Mutational analysis of a minibinder against a bacterial DUF4279 domain-containing protein

Target sequence: MIEKLQSSRRTPLDANYGSCESTYVELLVYLDCDVAAVTELLGITPSFAQTEGDLSENSRGVTRKARSTYWCLSSEGKVLSKDVRHHLKWLLDQLSDKELALAQLQRRQGVAMTVNCNWWSSGSGGPTLWPEQMAMLAKLNLECTFDIYCSE

Starting binder sequence: MPTLEEAKEIVKRELVNKLGMAEDDAQEIVEFAEDIINAILMARGDMGQSTLNRVIFELKRYRLITRGYYSR

Folding the sequences together gives this model.
Amino acid sequence: MIEKLQSSRRTPLDANYGSCESTYVELLVYLDCDVAAVTELLGITPSFAQTEGDLSENSRGVTRKARSTYWCLSSEGKVLSKDVRHHLKWLLDQLSDKELALAQLQRRQGVAMTVNCNWWSSGSGGPTLWPEQMAMLAKLNLECTFDIYCSE
Amino acid sequence: MPTLEEAKEIVKRELVNKLGMAEDDAQEIVEFAEDIINAILMARGDMGQSTLNRVIFELKRYRLITRGYYSR
């Protein structure tokens, strides 16, 4: 069958992925206002959302206003794995039937959208993505940003 | 070992110079996140680049600075 590509060798999933200390993946949607529109269009409850001007207060009573409006669906605290492919699967499984809604959001003026991979390296090396996951990101017109941290 | 105020200034410089944050925004963040900065400073004993990387990582994780900062 010529529609299905397979490799004779592929990096296996490993929840204890050796070059990673910690990782998470998230869809970030930045917009000018009205984070509720993202929830309504996608039918997904966000992990976090804020509107510019929202107040927060720390334990010492100091307050701060939010500087941006964004909507976030994040694997942080929900996927317990050092393998970014587990985090990306969790995210993409929720987005796979949302192509039209994502395209509608992407056409709105003032909207910026990215999949952000946060990655703390345990040494040398980096994340692995599978072709199917890269294909889905492309199908959904989602760029993937890698925000990588290392110890000296 | 830097003092807490020295560490806050170092973090502020990182936010402004490397993450492109406005001066007054960076000042607000380091004042708001003082306890986080202090906890990391006390645990690590320095504010070298590796410790700064940890501070920035935690500030993003606590949602105190914008994730995906490259979109402007």
């Amino acid at each position: 069958m010529i529609e299905k590509l397979q490799s004779s060798r592929r990096t296996p999933l490993d929840a204890n992925y050796g070059s990673c200390e910690s990782t998470y993946v998230e869809l970030l949607v930045y917009l000018d206002c009205d984070v509720a529109a993202v929830t309504e269009l996608l039918g997904i409850t966000p992990s976090f959302a804020q509107t510019e001007g929202d107040l927060s207060e720390n334990s010492r009573g100091v307050t701060r206003k939010a500087r941006s409006t964004y909507w976030c669906l994040s694997s942080e605290g929900k996927v317990l794995s050092k393998d970014v492919r587990h985090h990306l699967k969790w995210l993409l499984d929720q987005l796979s039937d949302k192509e039209l809604a994502l395209a509608q959001l992407q056409r709105r003026q003032g909207v910026a959208m990215t999949v952000n991979c946060n990655w703390w390296s345990s040494g040398s090396g980096g994340p692995t993505l599978w072709p199917e996951q890269m294909a889905m990101l492309a199908k959904l017109n989602l760029e993937c940003t890698f925000d990588i941290y290392c110890s000296e | 070992m830097p003092t807490l105020e020295e560490a806050k200034e170092i973090v502020k410089r990182e936010l402004v110079n490397k993450l492109g944050m406005a001066e007054d925004d960076a000042q607000e963040i380091v004042e708001f996140a003082e306890d986080i900065i202090n906890a990391i400073l006390m645990a690590r004993g320095d504010m070298g680049q590796s410790t700064l990387n940890r501070v920035i990582f935690e500030l993003k994780r606590y949602r105190l600075i914008t994730r995906g900062y490259y979109s402007r």

The target, a bacterial DUF4279 domain-containing protein, presents a site made of strands and adjoining loops. Helix 2 of the 72-residue binder lies along the target segment from Ser56 to Arg67. Helix 3 crosses the strands bearing target Trp120, Asp147 and Tyr149, and the loop after it reaches target Tyr30 and Phe48. All structures and binding outcomes described here are computed, and none is measured. Each mutant is built on and compared with the template, the best design at that point.

The first mutant is p.Lys60His+p.Arg67Ile. Binder Lys60 forms a salt bridge with target Asp147 and a hydrogen bond with Tyr149, while binder Arg67 pairs with target Glu26 and Glu76 and contacts Tyr24 and Tyr30. Modelled in complex with the target, the mutant is seemingly a weaker binder. His60 hydrogen-bonds to target Tyr24, and Ile67 rests against Asp147. Removing positive charge from an acidic surface is a likely cause.

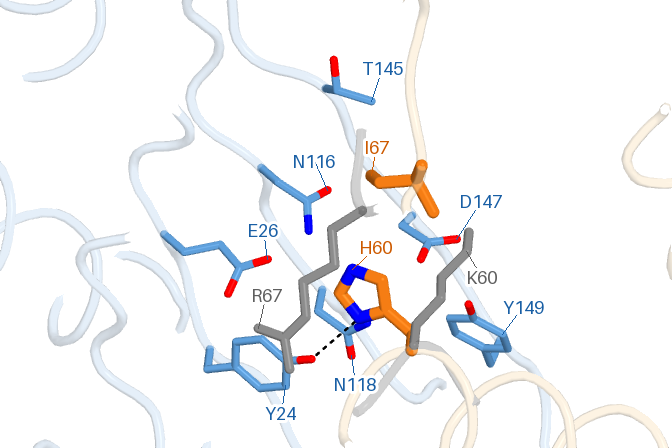
Binder p.Arg67Ile+p.Lys60His near target Tyr24, Glu26, Asp147 and Tyr149, with old side chains gray, new ones orange and target residues blue. In every panel, a dashed line is a polar contact in that particular model; only those that persist from model to model count as bonds in the text.

In p.Phe57His+p.Arg63Tyr+p.Thr66Val, the original Phe57 lies against target Asn118, Trp120 and Tyr149, Arg63 against Phe48, and Thr66 against Tyr30. The predicted effect on binding is negative. The binder shifts, and although His57 hydrogen-bonds to target Tyr24 and Asn118, neither Tyr63 nor Val66 finds a lasting partner. The new polar contacts may not make up for the loosened loop.

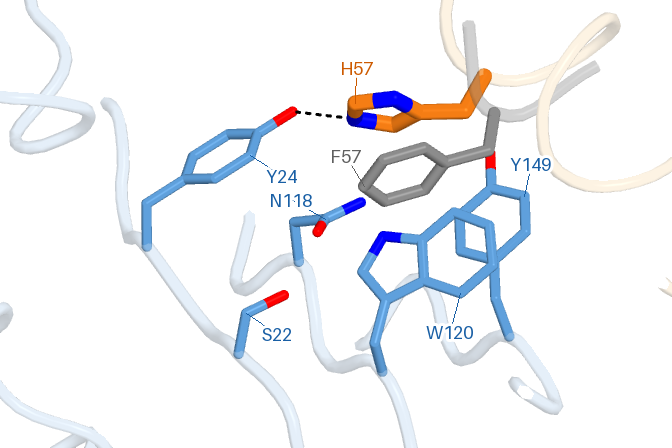
Binder p.Phe57His among target Tyr24, Asn118, Trp120 and Tyr149.

The mutant p.Asn53Phe+p.Lys60Leu+p.Arg63Tyr replaces Asn53, which touches target Trp120 and bonds to the Cys150 backbone, along with the binder's partners for Asp147 and Phe48. Computed binding comes out far weaker than for the template. The binder cannot be placed reliably, so its new contacts are unknown, but phenylalanine and leucine side chains cannot supply the original hydrogen bonds or charge.

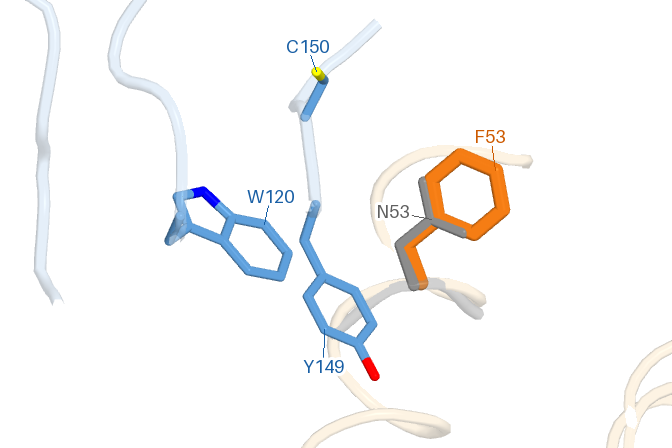
Binder p.Asn53Phe, overlaid on the template pose, beside target Trp120, Tyr149 and Cys150.

With p.Ile29Val+p.Glu34Phe+p.Thr66Ile, the affected residues touch target Arg64, Arg60 and Tyr30, respectively. The modelled association seems to deteriorate sharply, and no dependable arrangement of the complex emerges. Reduced packing on Arg64 or a poor fit of the larger hydrophobic groups could contribute, but the mutations cannot be separated.

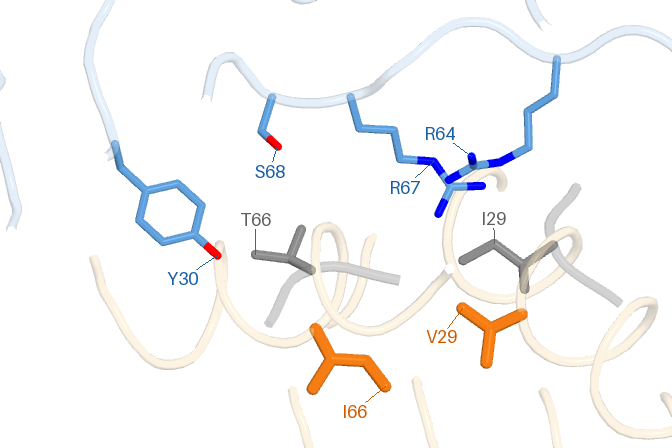
Binder p.Thr66Ile+p.Ile29Val, overlaid on the template pose, near target Tyr30, Arg64 and Arg67.

The pair p.Ala26Lys+p.Arg54Ile changes an alanine with no persistent target contact and an arginine that pairs with target Glu21 and leans on Trp120. It is predicted to preserve affinity, and the template is unchanged. Lys26 finds no regular partner, while Ile54 touches target Trp120 and Ser151. The Glu21 salt bridge therefore appears dispensable.

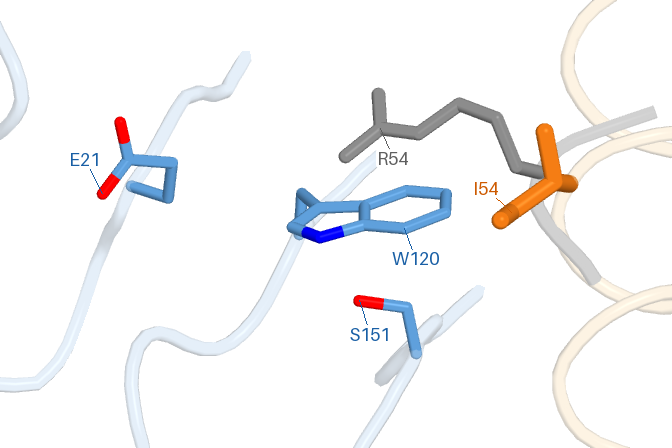
Binder p.Arg54Ile beside target Glu21, Trp120 and Ser151.

In p.Asp25Trp+p.Arg63Ile, the aspartate being replaced forms a salt bridge with target Arg67, and the arginine rests on target Phe48. In the modelled complex, this mutant seems to bind more weakly. Trp25 still touches Arg67, but Ile63 disengages and the binder moves, bringing its Arg61 to target Glu26 and Phe48 and drawing its Thr66 off Tyr30. The original polar residues may help hold the binder in register.

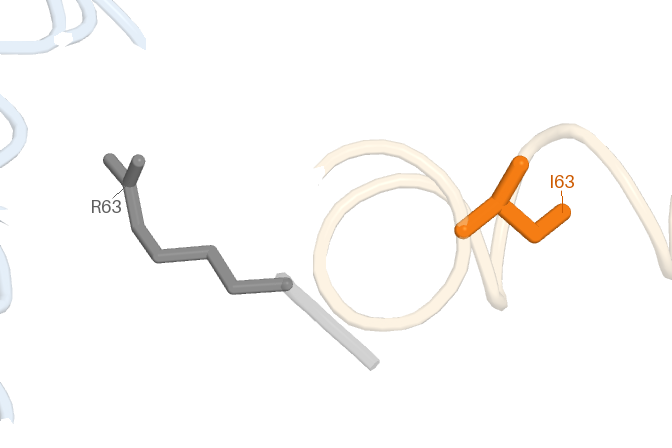
Binder p.Arg63Ile, with the earlier binder overlaid on the new pose and no target residue near enough to draw.

The mutant p.Arg54Trp+p.Arg61Tyr+p.Ser71Leu removes the arginines paired with target Glu21 and Glu76, plus a serine with no stable partner. Its computed effect on binding is neutral, and it is not retained. Trp54 lies on target Trp120 and Tyr61 on Glu76, while Leu71 stays unengaged. Packing appears able to stand in for these charge pairs.

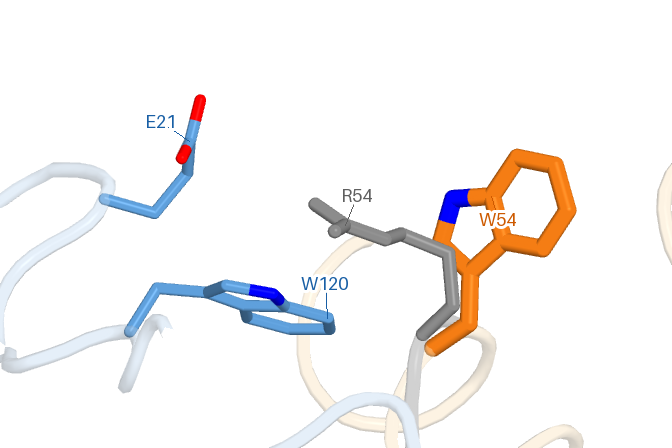
Binder p.Arg54Trp beside target Glu21 and Trp120.

Next, p.Asp25Glu+p.Arg54Leu+p.Ser71Tyr alters the aspartate at target Arg67, the arginine at Glu21 and Trp120, and the same free serine. Predicted binding comes out about equal to that of the template, which is kept. Glu25 touches target Arg67 without a salt bridge, Leu54 covers Trp120, and Tyr71 adds no lasting contact. Position 25 apparently does not need an ion pair.

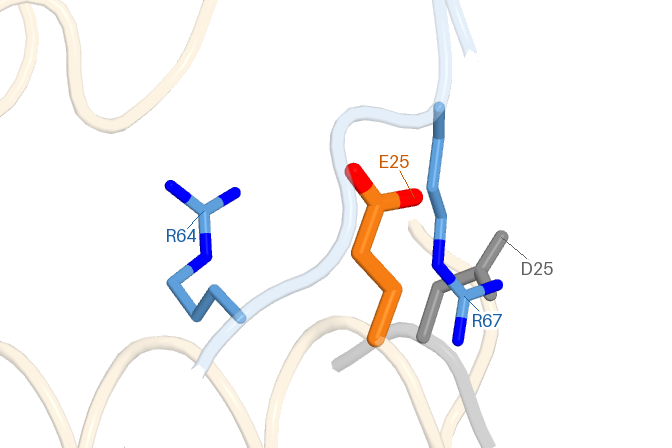
Binder p.Asp25Glu beside target Arg64 and Arg67.

In p.Phe32Leu+p.Leu64Gln, the original Phe32 nestles among target Ser56, Glu57, Asn58, Val62, Thr63 and Arg64, and Leu64 makes a backbone hydrogen bond to target Arg64. The predicted association seems to deteriorate greatly, leaving no trustworthy placement. Leucine may cover too little of the surface occupied by the aromatic ring, although Gln64 could also be responsible.

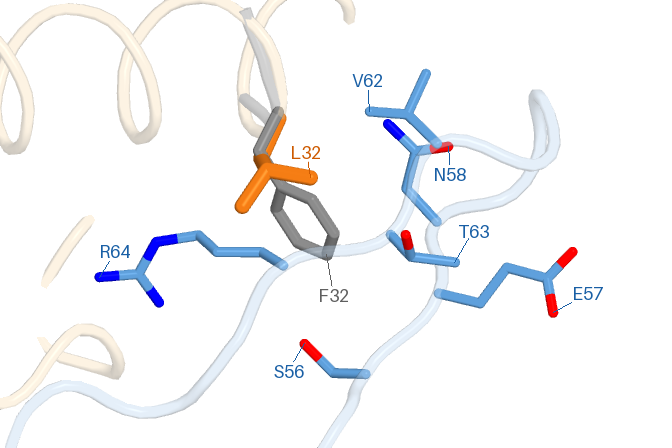
Binder p.Phe32Leu, overlaid on the template pose, among target Ser56, Asn58, Val62 and Arg64.

The mutant p.Asp25Asn+p.Ser50Ala+p.Arg54Gln neutralizes the partners of target Arg67 and Glu21 and trims a serine that only grazes target Trp120, Ser151 and Glu152. It is predicted to enhance affinity and becomes the template. Asn25 hydrogen-bonds to target Arg64 and Arg67, Ala50 settles against Ser151, and Gln54 keeps the Trp120 contact. Elsewhere, binder Phe57, Arg67 and Tyr70 gain contacts with target Tyr24, Asp147 and Tyr30, respectively. Because position 54 appears tolerant, the amide at 25 or the closer fit at 50 is the likelier source, though neither is tested alone.

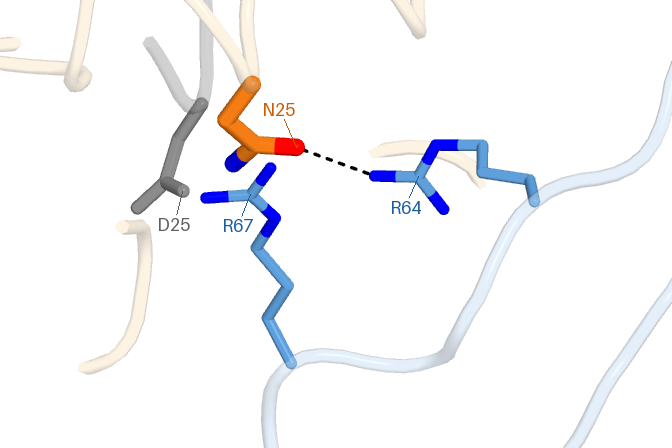
Binder p.Asp25Asn beside target Arg64 and Arg67.

On this template, p.Asn25Asp+p.Arg67Met replaces the amide bonded to target Arg64 and Arg67, as well as the binder's own Arg67, now touching target Thr145 and paired with Asp147. As modelled, the mutant is seemingly a weaker binder. Asp25 recovers its salt bridge but lacks the bond to Arg64, and Met67 contacts target Leu28, Tyr30 and Asn116. Either the lost amide bonds or the lost positive charge could explain the decline.

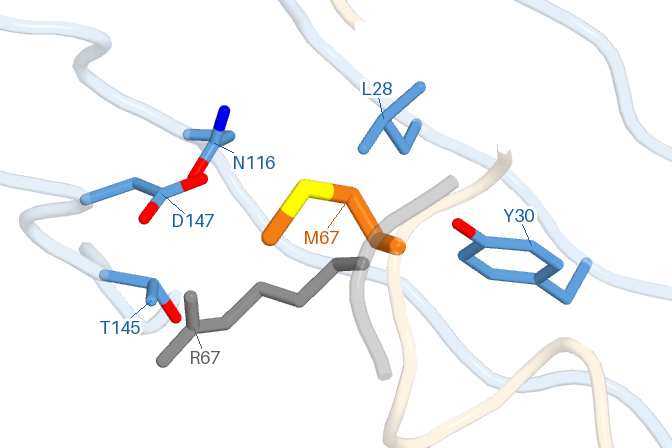
Binder p.Arg67Met among target Leu28, Tyr30, Asn116, Thr145 and Asp147.

The mutant p.Phe32Ala+p.Arg63Gly+p.Thr66Ser shortens Phe32, which lies on the target segment from Ser56 to Arg64; Arg63, which contacts target Glu26, Phe48 and Ser74; and Thr66, which touches target Tyr30 and Tyr70. The predicted effect is strongly negative, and the binding geometry is unresolved. Stripping side chains from both helix 2 and the loop probably removes too much contact surface.

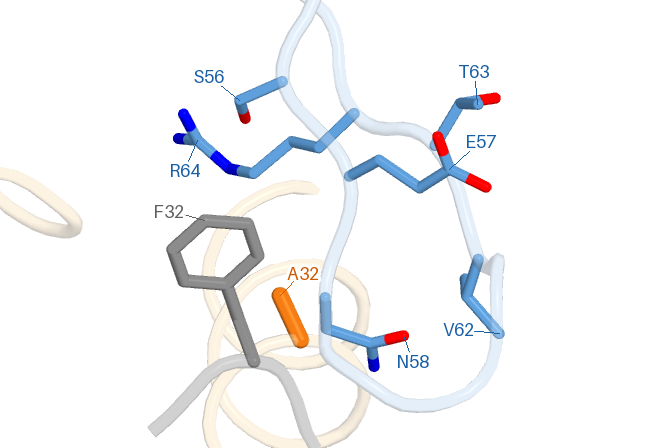
Binder p.Phe32Ala among target Ser56, Asn58, Val62 and Arg64.

In p.Glu28Asp+p.Glu34Val, the original Glu28 forms a salt bridge with target Arg67, whereas Glu34 only brushes Arg60. Computed binding comes out weaker than for the template. Val34 lies against Arg60, but Asp28 hardly reaches target Arg67, and binder Asn25 loses its hydrogen bond to that residue. Aspartate may be too short to sustain the salt bridge despite having the same charge.

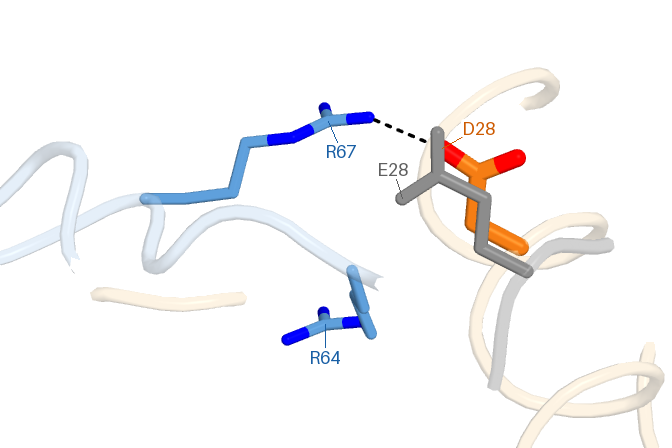
Binder p.Glu28Asp beside target Arg64 and Arg67.

The mutant p.Glu34Asn+p.Lys60Glu+p.Arg63Met changes the glutamate near target Arg60, the lysine bonded to Asp147 and Tyr149, and the arginine at Glu26, Phe48 and Ser74. The modelled association seems to deteriorate severely. No reliable structure shows the new contacts, but Glu60 would be expected to repel target Asp147, and Met63 cannot form an ion pair with Glu26.

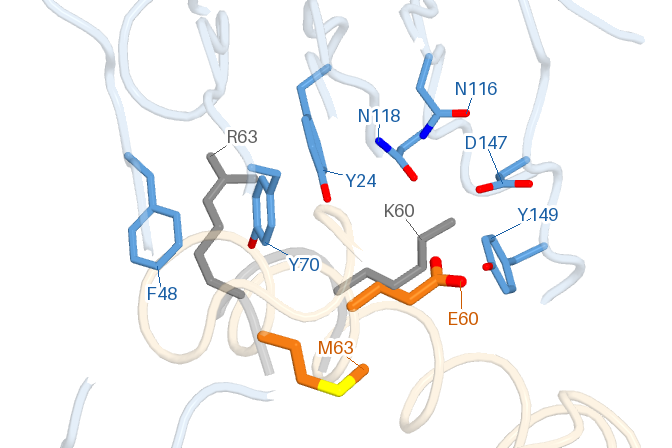
Binder p.Lys60Glu+p.Arg63Met, overlaid on the template pose, near target Phe48, Asp147 and Tyr149.

In p.Ile56Thr+p.Arg63Lys+p.Leu64Val, the original Ile56 rests on target Tyr149, Arg63 engages Glu26, Phe48 and Ser74, and Leu64 now only skims Arg64. The mutant is predicted to enhance affinity and is adopted as the template. Thr56 stays on Tyr149, Lys63 retains Glu26 and Phe48, and Val64 makes a backbone hydrogen bond to target Arg64. Binder Arg67 gains target Thr114 but gives up its Asp147 salt bridge, and binder Asn25 loses its bond to target Arg67. The smaller residues may seat the loop better, though these mixed changes do not fully explain the gain.

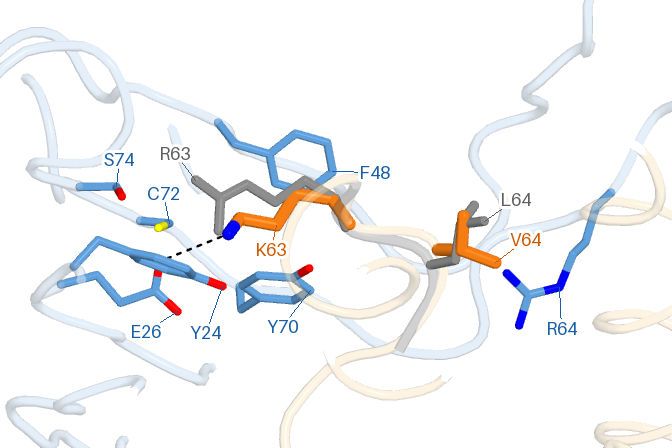
Binder p.Arg63Lys+p.Leu64Val near target Glu26, Phe48, Arg64 and Ser74.

The mutant p.Ala50Ser+p.Lys63Arg+p.Val64Leu restores starting residues where Ala50 touches target Ser151, Lys63 meets Glu26 and Phe48, and Val64 bonds to Arg64. Modelled with the target, it is seemingly a far weaker binder. Ser50 adds a hydrogen bond to the Ser151 backbone and Arg63 keeps the lysine's partners, but Leu64 loses the backbone bond and binder Phe57 leaves target Tyr24. Since Thr56 remains, it is unlikely to account for the preceding gain alone.

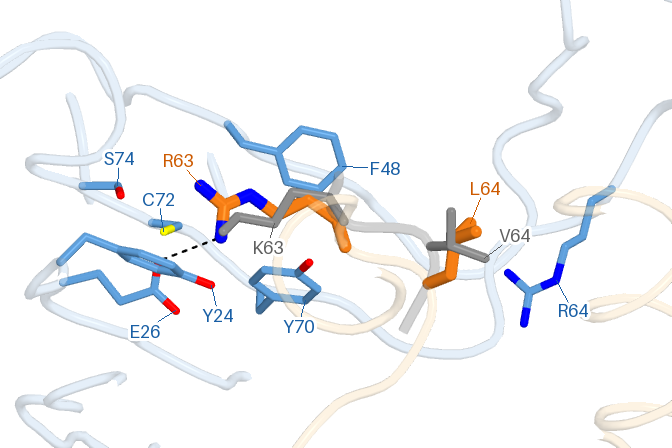
Binder p.Lys63Arg+p.Val64Leu near target Tyr24, Glu26, Phe48 and Arg64.

With p.Asp24Tyr+p.Glu28Ala+p.Lys60Val, the replaced acids both pair with target Arg67, and the lysine bonds to Asp147 and Tyr149. The computed effect on binding is negative. Tyr24 leans on target Arg67, while Ala28 and Val60 make only marginal contact. Binder Arg67 takes over the bonds to Asp147 and Tyr149, but this apparently does not offset the lost salt bridges.

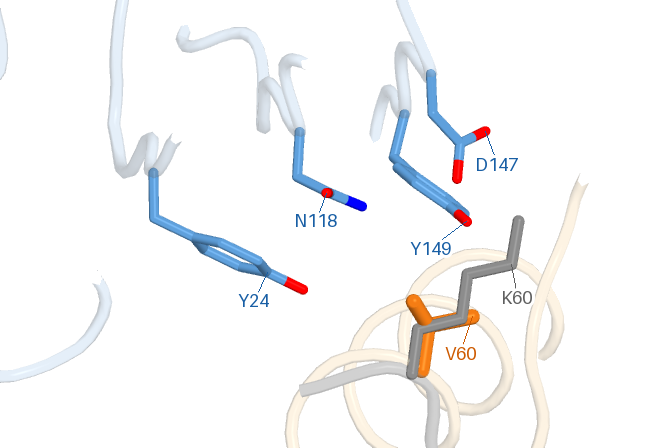
Binder p.Lys60Val among target Tyr24, Asn118, Asp147 and Tyr149.

In p.Asn53Asp+p.Arg61Lys, the original Asn53 hydrogen-bonds to the target Cys150 backbone, and Arg61 touches target Tyr24 and pairs with Glu76. Predicted binding comes out stronger, making this mutant the template. Asp53 keeps the Cys150 bond and adds contact with Tyr149. Lys61 touches Glu76 without a salt bridge and gains a backbone hydrogen bond to Tyr24, while binder Phe57 picks up target Ser22 and Asn118. Together, the mutations may seat helix 3 more closely on the strands.

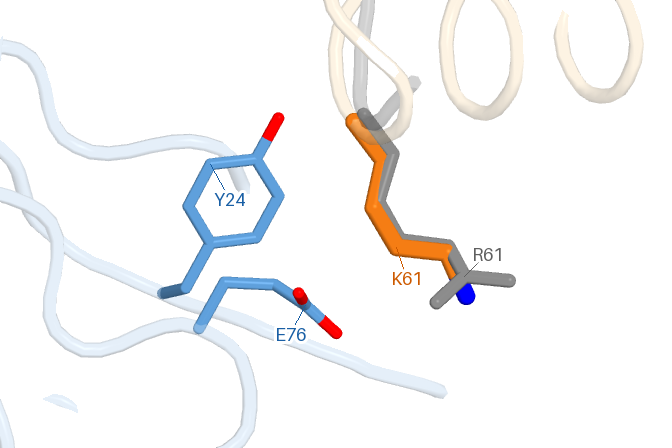
Binder p.Arg61Lys beside target Tyr24 and Glu76.

The mutant p.Asn25Gln+p.Glu34Trp lengthens the amide that bonds to target Arg64 and touches Arg67, and replaces the glutamate lying on Arg60. The computed association seems to deteriorate greatly. Gln25 stays on Arg67 but loses the hydrogen bond, Trp34 scarcely meets Arg60, and binder Ile29 comes away from target Arg64. A disturbed fit around Arg64 is a plausible cause, and either mutation could produce it.

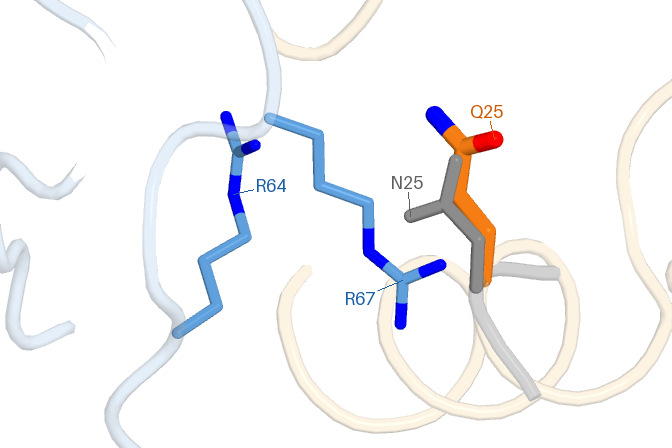
Binder p.Asn25Gln beside target Arg64 and Arg67.

The best design overall carries p.Asp25Asn+p.Ser50Ala+p.Asn53Asp+p.Arg54Gln+p.Ile56Thr+p.Arg61Lys+p.Arg63Lys+p.Leu64Val. It is predicted to bind far better than the starting binder, and its interface is modelled with confidence.

Final binder sequence: MPTLEEAKEIVKRELVNKLGMAEDNAQEIVEFAEDIINAILMARGDMGQATLDQVTFELKKYKVITRGYYSR

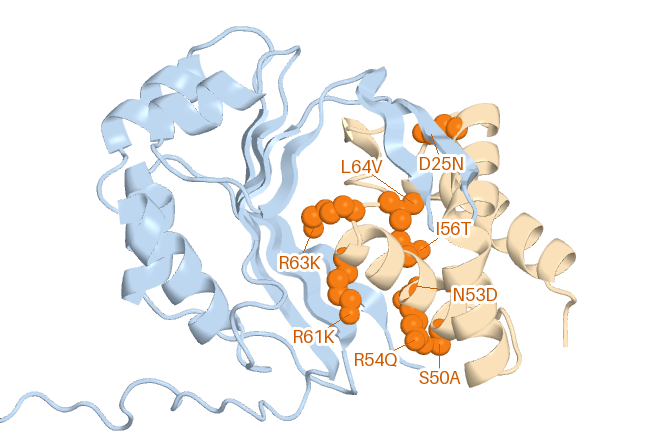
The final complex, with the target pale blue, the binder pale orange and side chains that differ from the start as orange spheres.

Because every mutant combines mutations, the preferences at single positions remain inferences. On helix 2, the predictions favor an aromatic Phe32 against the target segment from Ser56 to Arg64, with Ile29 and the short amide of Asn25 at target Arg64. Acidic binder residues complement the neighboring target arginines: Asp24 and Glu28 at Arg67, and Asp35 at Arg60.

On helix 3, they favor Phe57 among target Tyr24, Trp120 and Tyr149, and a positive Lys60 at Asp147, supported by a small Ala50, a hydrogen-bonding Asp53 and Lys61. In the loop, they favor Lys63 at target Glu26 and Phe48, a compact Val64, Thr66 at Tyr30, and a long polar Arg67 across the strands. Binder position 54 accepts varied side chains that keep contact with target Trp120, and positions 26 and 71 appear permissive. The predictions disfavor combinations that shrink binder Phe32 or Glu28, remove positive charge at 60, 63 or 67, replace Thr66, or put hydrophobic residues at 34.